The target was a tetratricopeptide repeat protein from Pseudomonadota.

Target sequence: MPTENVIQKSAALRGKGKFDDAIELIERSIHNIDPDTKVIAWLEAFRAAKEKGDQALTRKYAELVASEEPDMPSVQDYL

Starting minibinder sequence: MLSKKEKEEIKKGLEKLLEVVKKAFNMPKEEQKKEIKKHLLKILDLINKFGSSEEVQKYLSLVRKAYEIGILKGDLDGLIIEIEIIIAALN

Every structure and outcome described here was computed, and none was measured in an experiment.

## Candidate 1: K73F

The binder carrying K73F was predicted to underperform the working design, at this point the starting sequence. Neither lysine nor phenylalanine at this helix 3 position kept a consistent hold on the target. Elsewhere, binder Tyr67 stopped resting against target Asp36, but the contacts gave no clear explanation for the decline. Lys73 stayed.

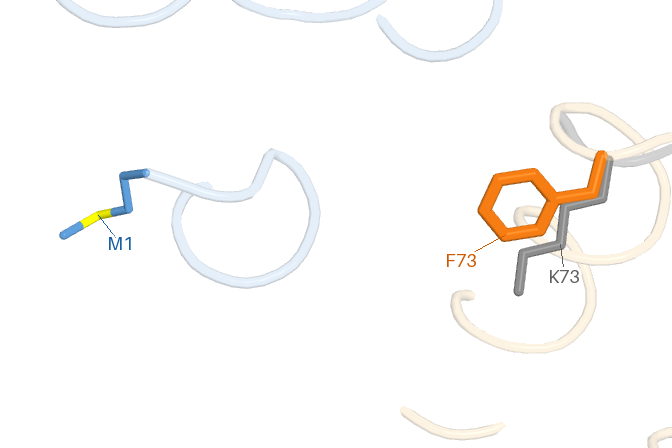
Close-up of K73F with target Met1, showing the old side chain in gray, the new one in orange and the target in blue. Throughout, dashed lines are the polar contacts of just the one model drawn; a bond that most other predictions lack is treated as absent in the text.

## Candidate 2: Y67F

For Y67F, the predicted call was no difference. Binder Tyr67, on helix 3, lay against target Asp36 and Ile40 and hydrogen-bonded to the Asp36 backbone. Phenylalanine, lacking the hydroxyl, lost the bond but kept both ring contacts, while binder Lys37 gained a bond to that backbone. The hydroxyl therefore seemed dispensable. The mutation was not kept.

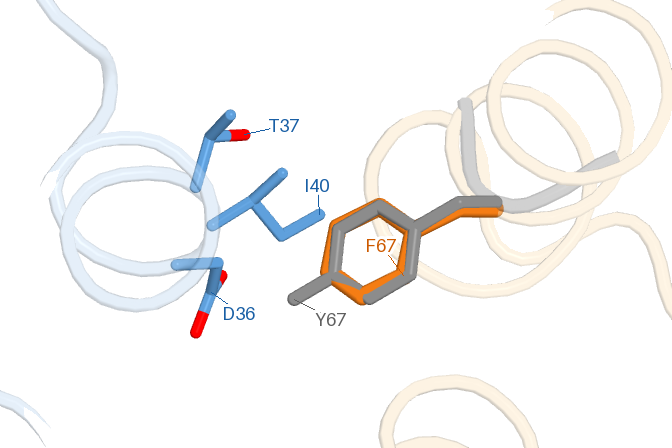
Y67F with target Asp36, Thr37 and Ile40.

## Candidate 3: N48R

All told, the N48R variant was expected to bind far more weakly. Binder Asn48, on helix 2, had hydrogen-bonded to target Arg14 and Arg47 and leaned on the latter. With arginine there, the binder could not be placed reliably. A long, positive side chain probably crowded the two target arginines and may also have repelled them. Asn48 stayed.

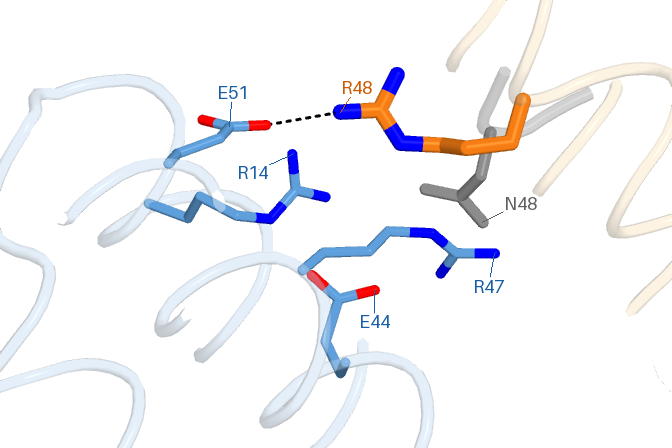
N48R with target Arg14, Glu44, Arg47 and Glu51.

## Candidate 4: K33Q

The candidate with K33Q matched the working design in predicted binding. Binder Lys33, on helix 2, formed a salt bridge with target Asp36, whereas neutral glutamine made no lasting contact. That bridge apparently added little, perhaps because binder Lys37 also paired with the same aspartate. The working design was unchanged.

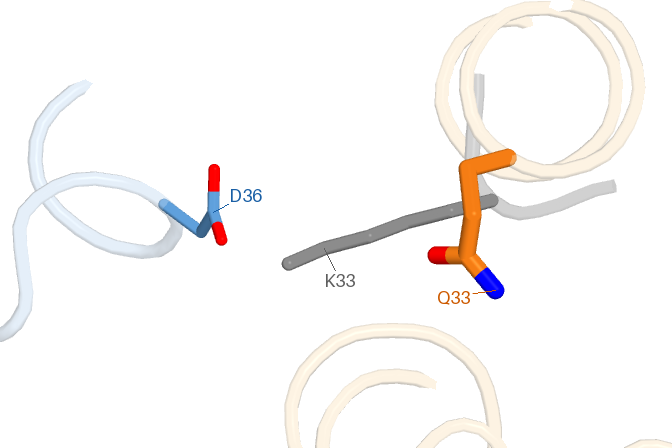
K33Q with target Asp36.

## Candidate 5: K37R

K37R drew a computed verdict of no real change. On binder helix 2, arginine traded the lysine's salt bridge to target Asp36 for a hydrogen bond to that residue's backbone and a salt bridge to target Glu68. Binder Gln57 gained a bond to the target Ala11 backbone, while binder Ile71 lost contact with Asp36. The gains and losses seemed to cancel, and Lys37 was retained.

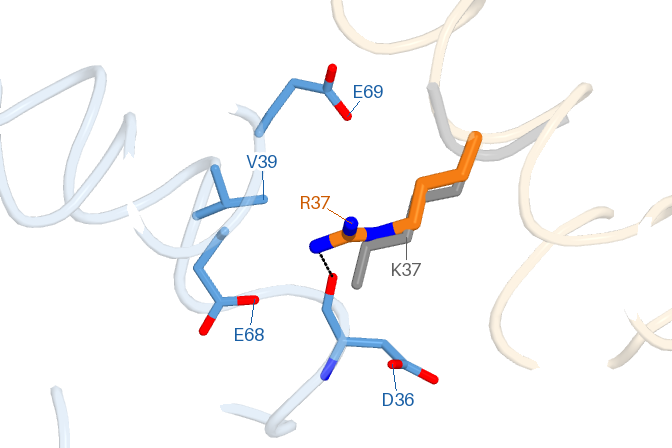
K37R with target Asp36, Val39, Glu68 and Glu69.

## Candidate 6: K42R

Overall, the K42R variant was predicted to bind no differently. Binder Lys42, on helix 2, only grazed target Asp71 and Pro73. Arginine settled against both and hydrogen-bonded to the Asp71 backbone. Contacts with this target loop and its neighboring proline may have been too exposed to matter, and the mutation was set aside.

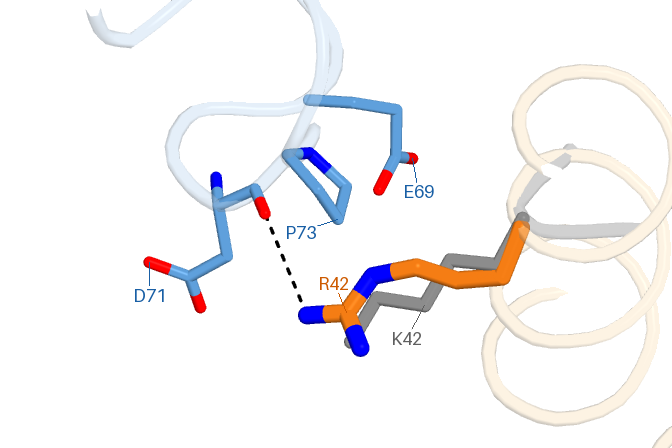
K42R with target Glu69, Asp71 and Pro73.

## Candidate 7: N48E

With N48E, the binder fell short of the working design in modelled binding. Glutamate stayed against target Arg47 and formed a salt bridge with it, replacing the asparagine's hydrogen bonds to Arg14 and Arg47. Binder Lys33 and Lys37 drew closer to target Asp36, while binder Arg64 left target Ile7. Since longer side chains of both charges had fared worse at position 48, limited room was a plausible cause. Asn48 again stayed.

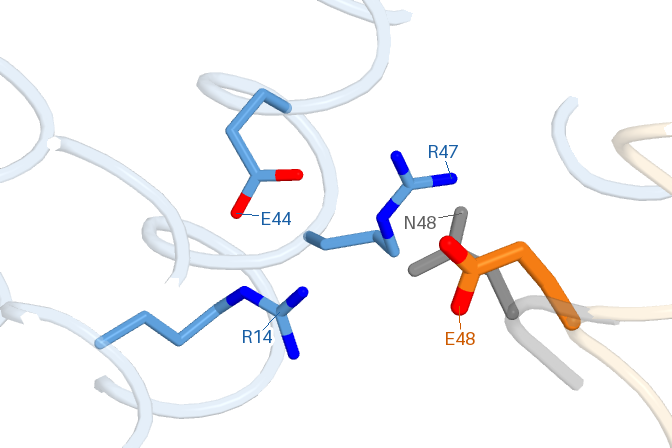
N48E with target Arg14, Glu44 and Arg47.

## Candidate 8: L72N

The prediction for L72N was a tie. Binder Leu72, on helix 3, brushed target Asp34, Asp36 and Thr37, and the asparagine's amide hydrogen-bonded to Asp34 and Thr37. However, target Asp36 lost its salt bridge with binder Lys37 and its packing with binder Tyr67. A polar group seemed to suit this spot, but those losses may have offset it. The mutation was not adopted.

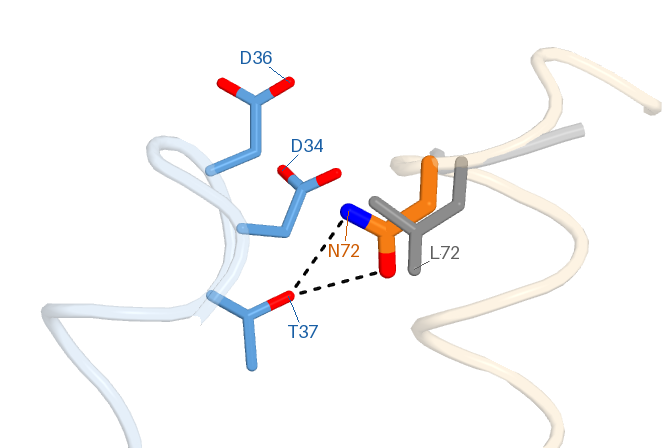
L72N with target Asp34, Asp36 and Thr37.

## Candidate 9: Y67H

On balance, the Y67H variant was expected to bind about as well as the working design. Histidine kept the hydrogen bond to the target Asp36 backbone and the contact with Ile40, and rested on Thr37 instead of Asp36. Binder Lys37 and Gln57 gained bonds to the target backbone, and binder Arg64 reached Ile40. A smaller aromatic ring apparently sufficed but offered no advantage, so Tyr67 remained.

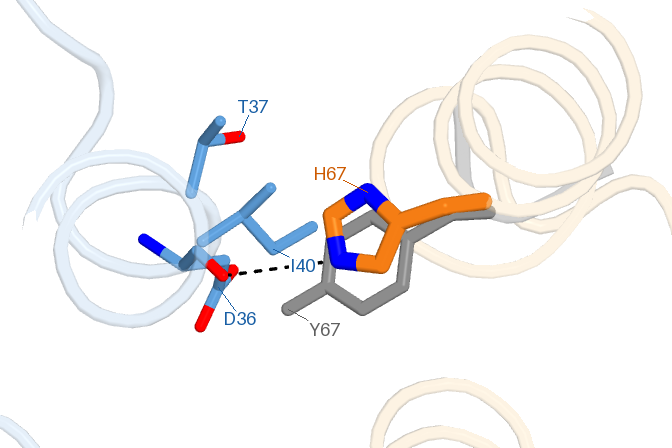
Y67H with target Asp36, Thr37 and Ile40.

## Candidate 10: Y67D

The binder bearing Y67D was predicted to trail the working design by a wide margin. No dependable model of the complex emerged. Aspartate removed the ring that had covered target Ile40 and brought a negative charge near target Asp36. Given that phenylalanine and histidine were tolerated, the missing ring, the charge or both were probably responsible. The mutation was rejected.

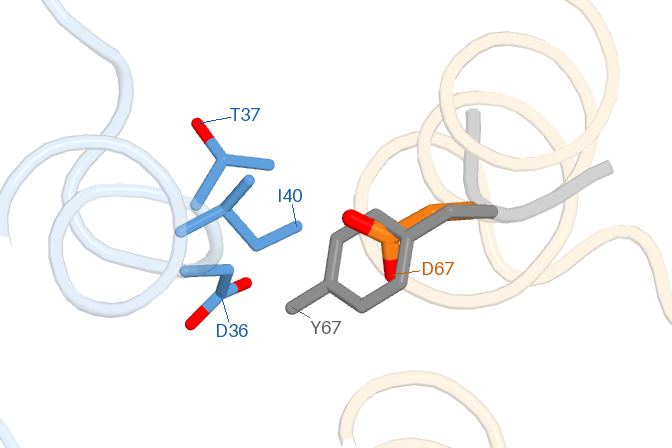
Y67D with target Asp36, Thr37 and Ile40.

## Candidate 11: L41V

For L41V, the computed call was worse. Binder Leu41, on helix 2, nestled against target Val39, Ile40 and Glu69, and with valine the binder's placement became uncertain. Valine is also hydrophobic, but it is shorter and less comfortable in a helix, so it may have failed to fill this largely nonpolar patch. Leu41 was kept.

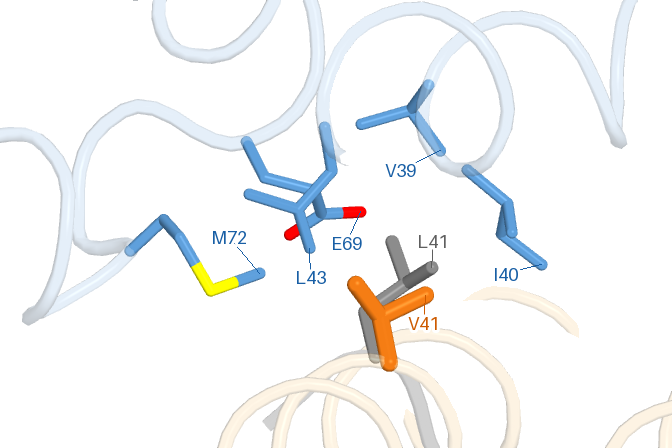
L41V with target Val39, Ile40, Leu43, Glu69 and Met72.

## Candidate 12: I71N

All told, the I71N variant was predicted to bind more weakly. Binder Ile71, on helix 3, sat against target Asp36, and asparagine left the complex without a trustworthy arrangement. Although its neighbor was charged, this position seemed to need a nonpolar side chain, either for fit or to support the binder's own helices. Ile71 stayed.

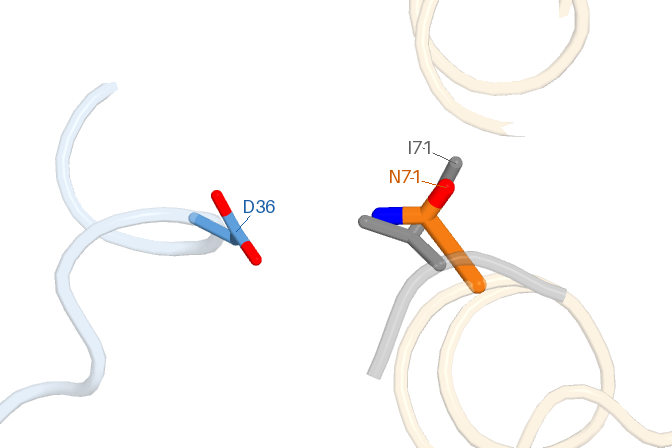
I71N with target Asp36.

## Candidate 13: I71K

The candidate carrying I71K fell far below the working design in predicted binding. Lysine might in principle have paired with target Asp36, which isoleucine had simply touched, but the docking was again unresolved. Two unfavorable polar replacements suggested that hydrophobic character mattered more here than complementary charge. The mutation was discarded.

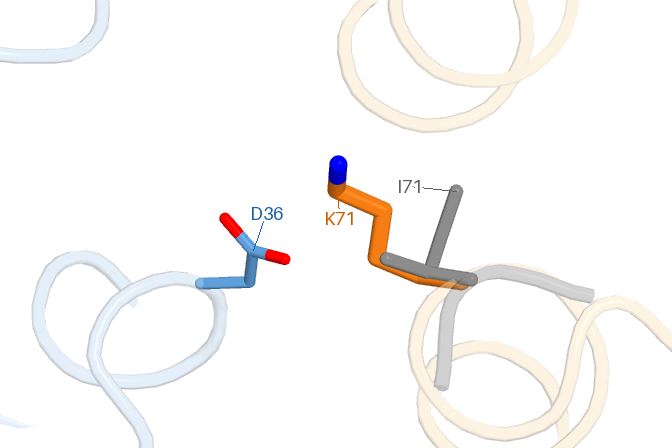
I71K with target Asp36.

## Candidate 14: L44I

The predicted verdict on L44I was better. At this helix 2 position of the binder, leucine and isoleucine both pressed against target Ile40, so the contacts did not explain the gain. The two are the same size, and branching closer to the backbone may have given a snugger fit. L44I was carried into the working design.

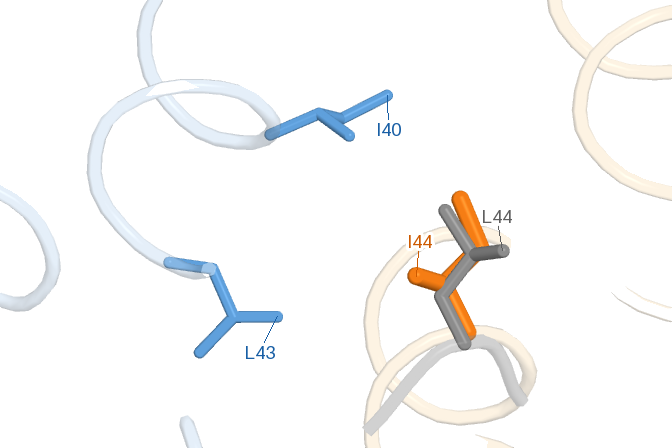
L44I with target Ile40 and Leu43.

## Candidate 15: K49E

Overall, the K49E variant was expected to bind more strongly than the working design containing L44I. Binder Lys49, on helix 2, had made only glancing contact with target Arg47, a like charge. Glutamate formed a salt bridge with it. Reversing the charge probably turned mild repulsion into attraction along this basic stretch of the target. K49E joined L44I in the working design.

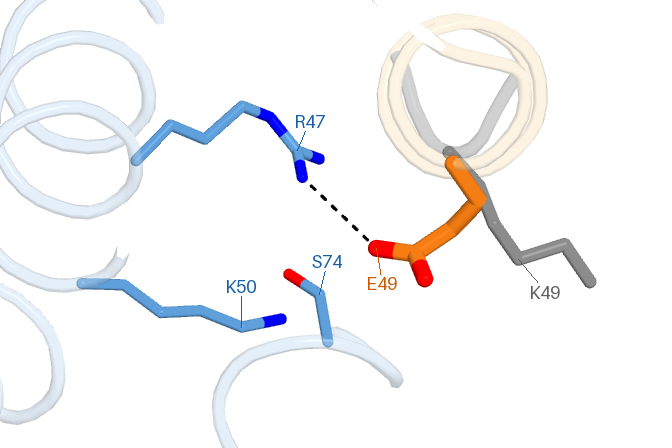
K49E with target Arg47, Lys50 and Ser74.

## Candidate 16: K42R

On the updated background, the binder with K42R equalled the working design in modelled binding. Where lysine had skimmed target Asp71 and Pro73, arginine this time made a salt bridge with Asp71, while binder Lys38 lost a contact with target Glu69. Once more, an added interaction here brought no apparent benefit, and Lys42 stayed.

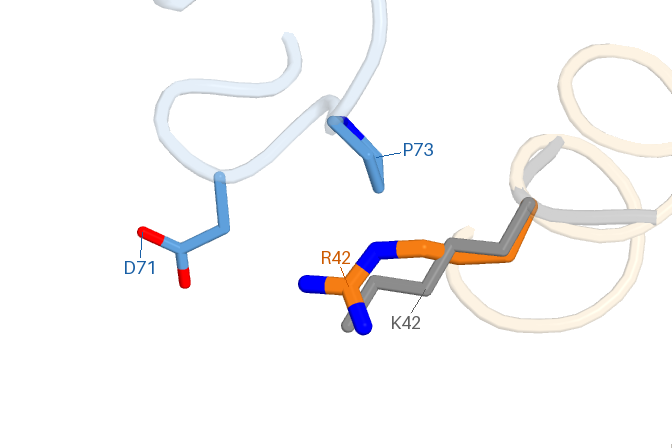
K42R with target Asp71 and Pro73.

## Candidate 17: N48G

For N48G, the predicted call was far better. In the working design, binder Asn48 still leaned on target Arg47 but no longer made its original hydrogen bonds. Glycine hardly reached Arg47, and the surrounding contacts rearranged. The backbone of binder Ile44 hydrogen-bonded to Arg47, and binder Glu49 gained a salt bridge with target Lys50 and a contact with Ser74. Binder Asp45 gave up its salt bridge and backbone bond to Arg47, and binder Lys38 left target Glu69.

Removing the side chain probably let helix 2 seat more favorably against the target. That reading also fitted the poorer results with glutamate and arginine, although those came from the starting background. N48G was carried forward.

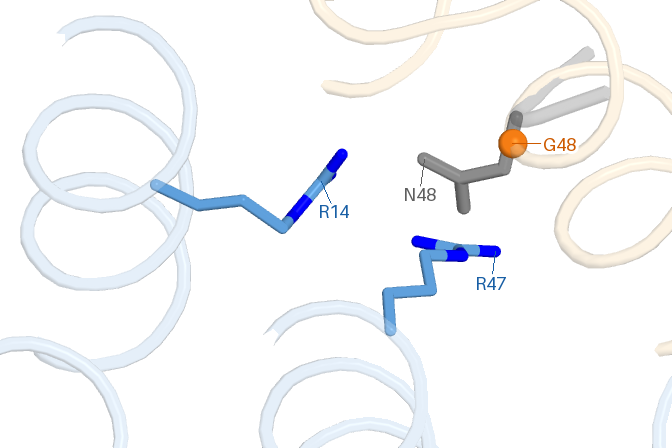
N48G with target Arg14 and Arg47.

## Candidate 18: I44W

All told, the I44W variant was predicted to bind far more weakly. Tryptophan kept the contact with target Ile40 and the backbone bond to Arg47, and also reached target Ile7. Binder Asp45 regained its backbone bond to Arg47, but binder Arg64 lost Ile40. The large ring probably overfilled a space suited to leucine or isoleucine, despite touching more of the target. Ile44 was retained.

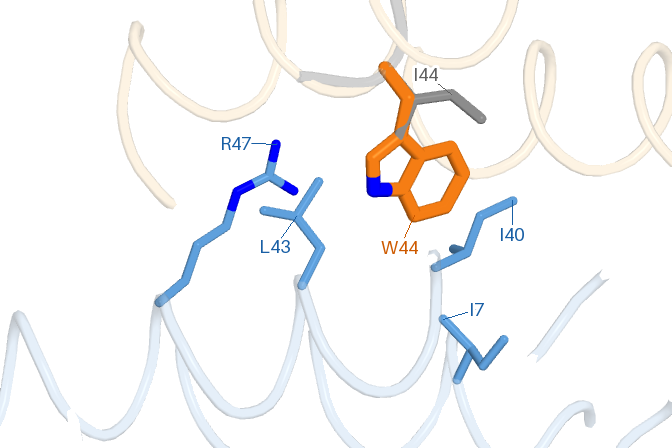
I44W with target Ile7, Ile40, Leu43 and Arg47.

## Candidate 19: K42Y

The binder carrying K42Y was level with the working design in predicted binding. Tyrosine lay against target Pro73, which lysine had only brushed, and binder Lys38 gained a salt bridge with target Asp71. Aromatic rings often pair well with proline, but position 42 again appeared to have little influence. The mutation was not kept.

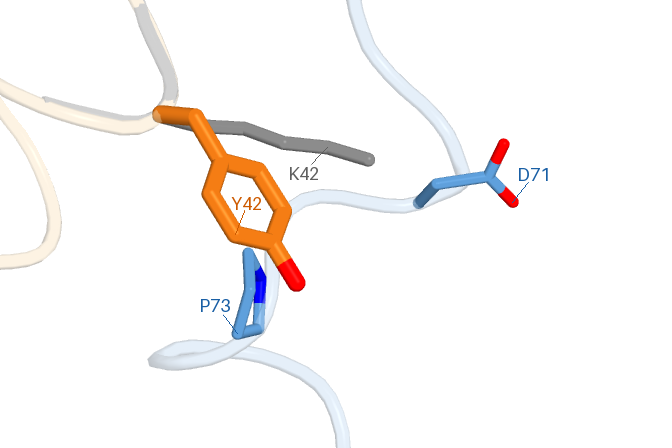
K42Y with target Asp71 and Pro73.

## The resulting design

The best design combined L44I, N48G and K49E, all on helix 2. It was predicted to bind far better than the starting design, with a confidently modelled interface.

Final sequence: MLSKKEKEEIKKGLEKLLEVVKKAFNMPKEEQKKEIKKHLLKIIDLIGEFGSSEEVQKYLSLVRKAYEIGILKGDLDGLIIEIEIIIAALN

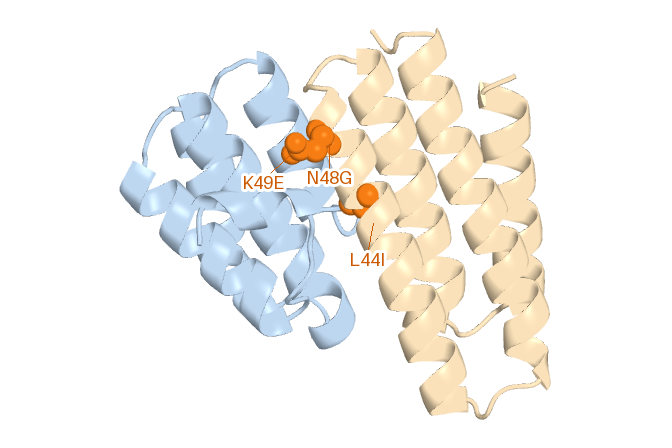
The whole final complex, with the target in pale blue, the binder in pale orange and the side chains that differ from the start as orange spheres.

## What the predictions favored

The predictions favored a closely fitted hydrophobic center around target Val39 and Ile40. Binder position 41 did better with leucine than valine, and position 44 did best with isoleucine. On helix 3, position 67 accepted tyrosine, phenylalanine or histidine, pointing to a need for a ring, while position 71 preferred isoleucine to either polar replacement.

Facing target Arg14, Arg47 and Lys50, they favored glycine at binder position 48 and a negative charge at 49, where glutamate ended up paired with Lys50. Other final contacts included binder Asp45 with target Met72 and Ser74, binder Gln57 with Ala11 and Ala12, and binder Arg64 with Ile7 and Ile40. These three positions were never mutated, so their importance remained untested.

Binder positions 33, 37, 42 and 72 tolerated the mutations tried, and new hydrogen bonds or salt bridges there brought no predicted gain. The predictions argued against long side chains at 48, a bulky ring at 44, a shorter side chain at 41, aspartate at 67, polar residues at 71 and, for unclear reasons, phenylalanine at 73.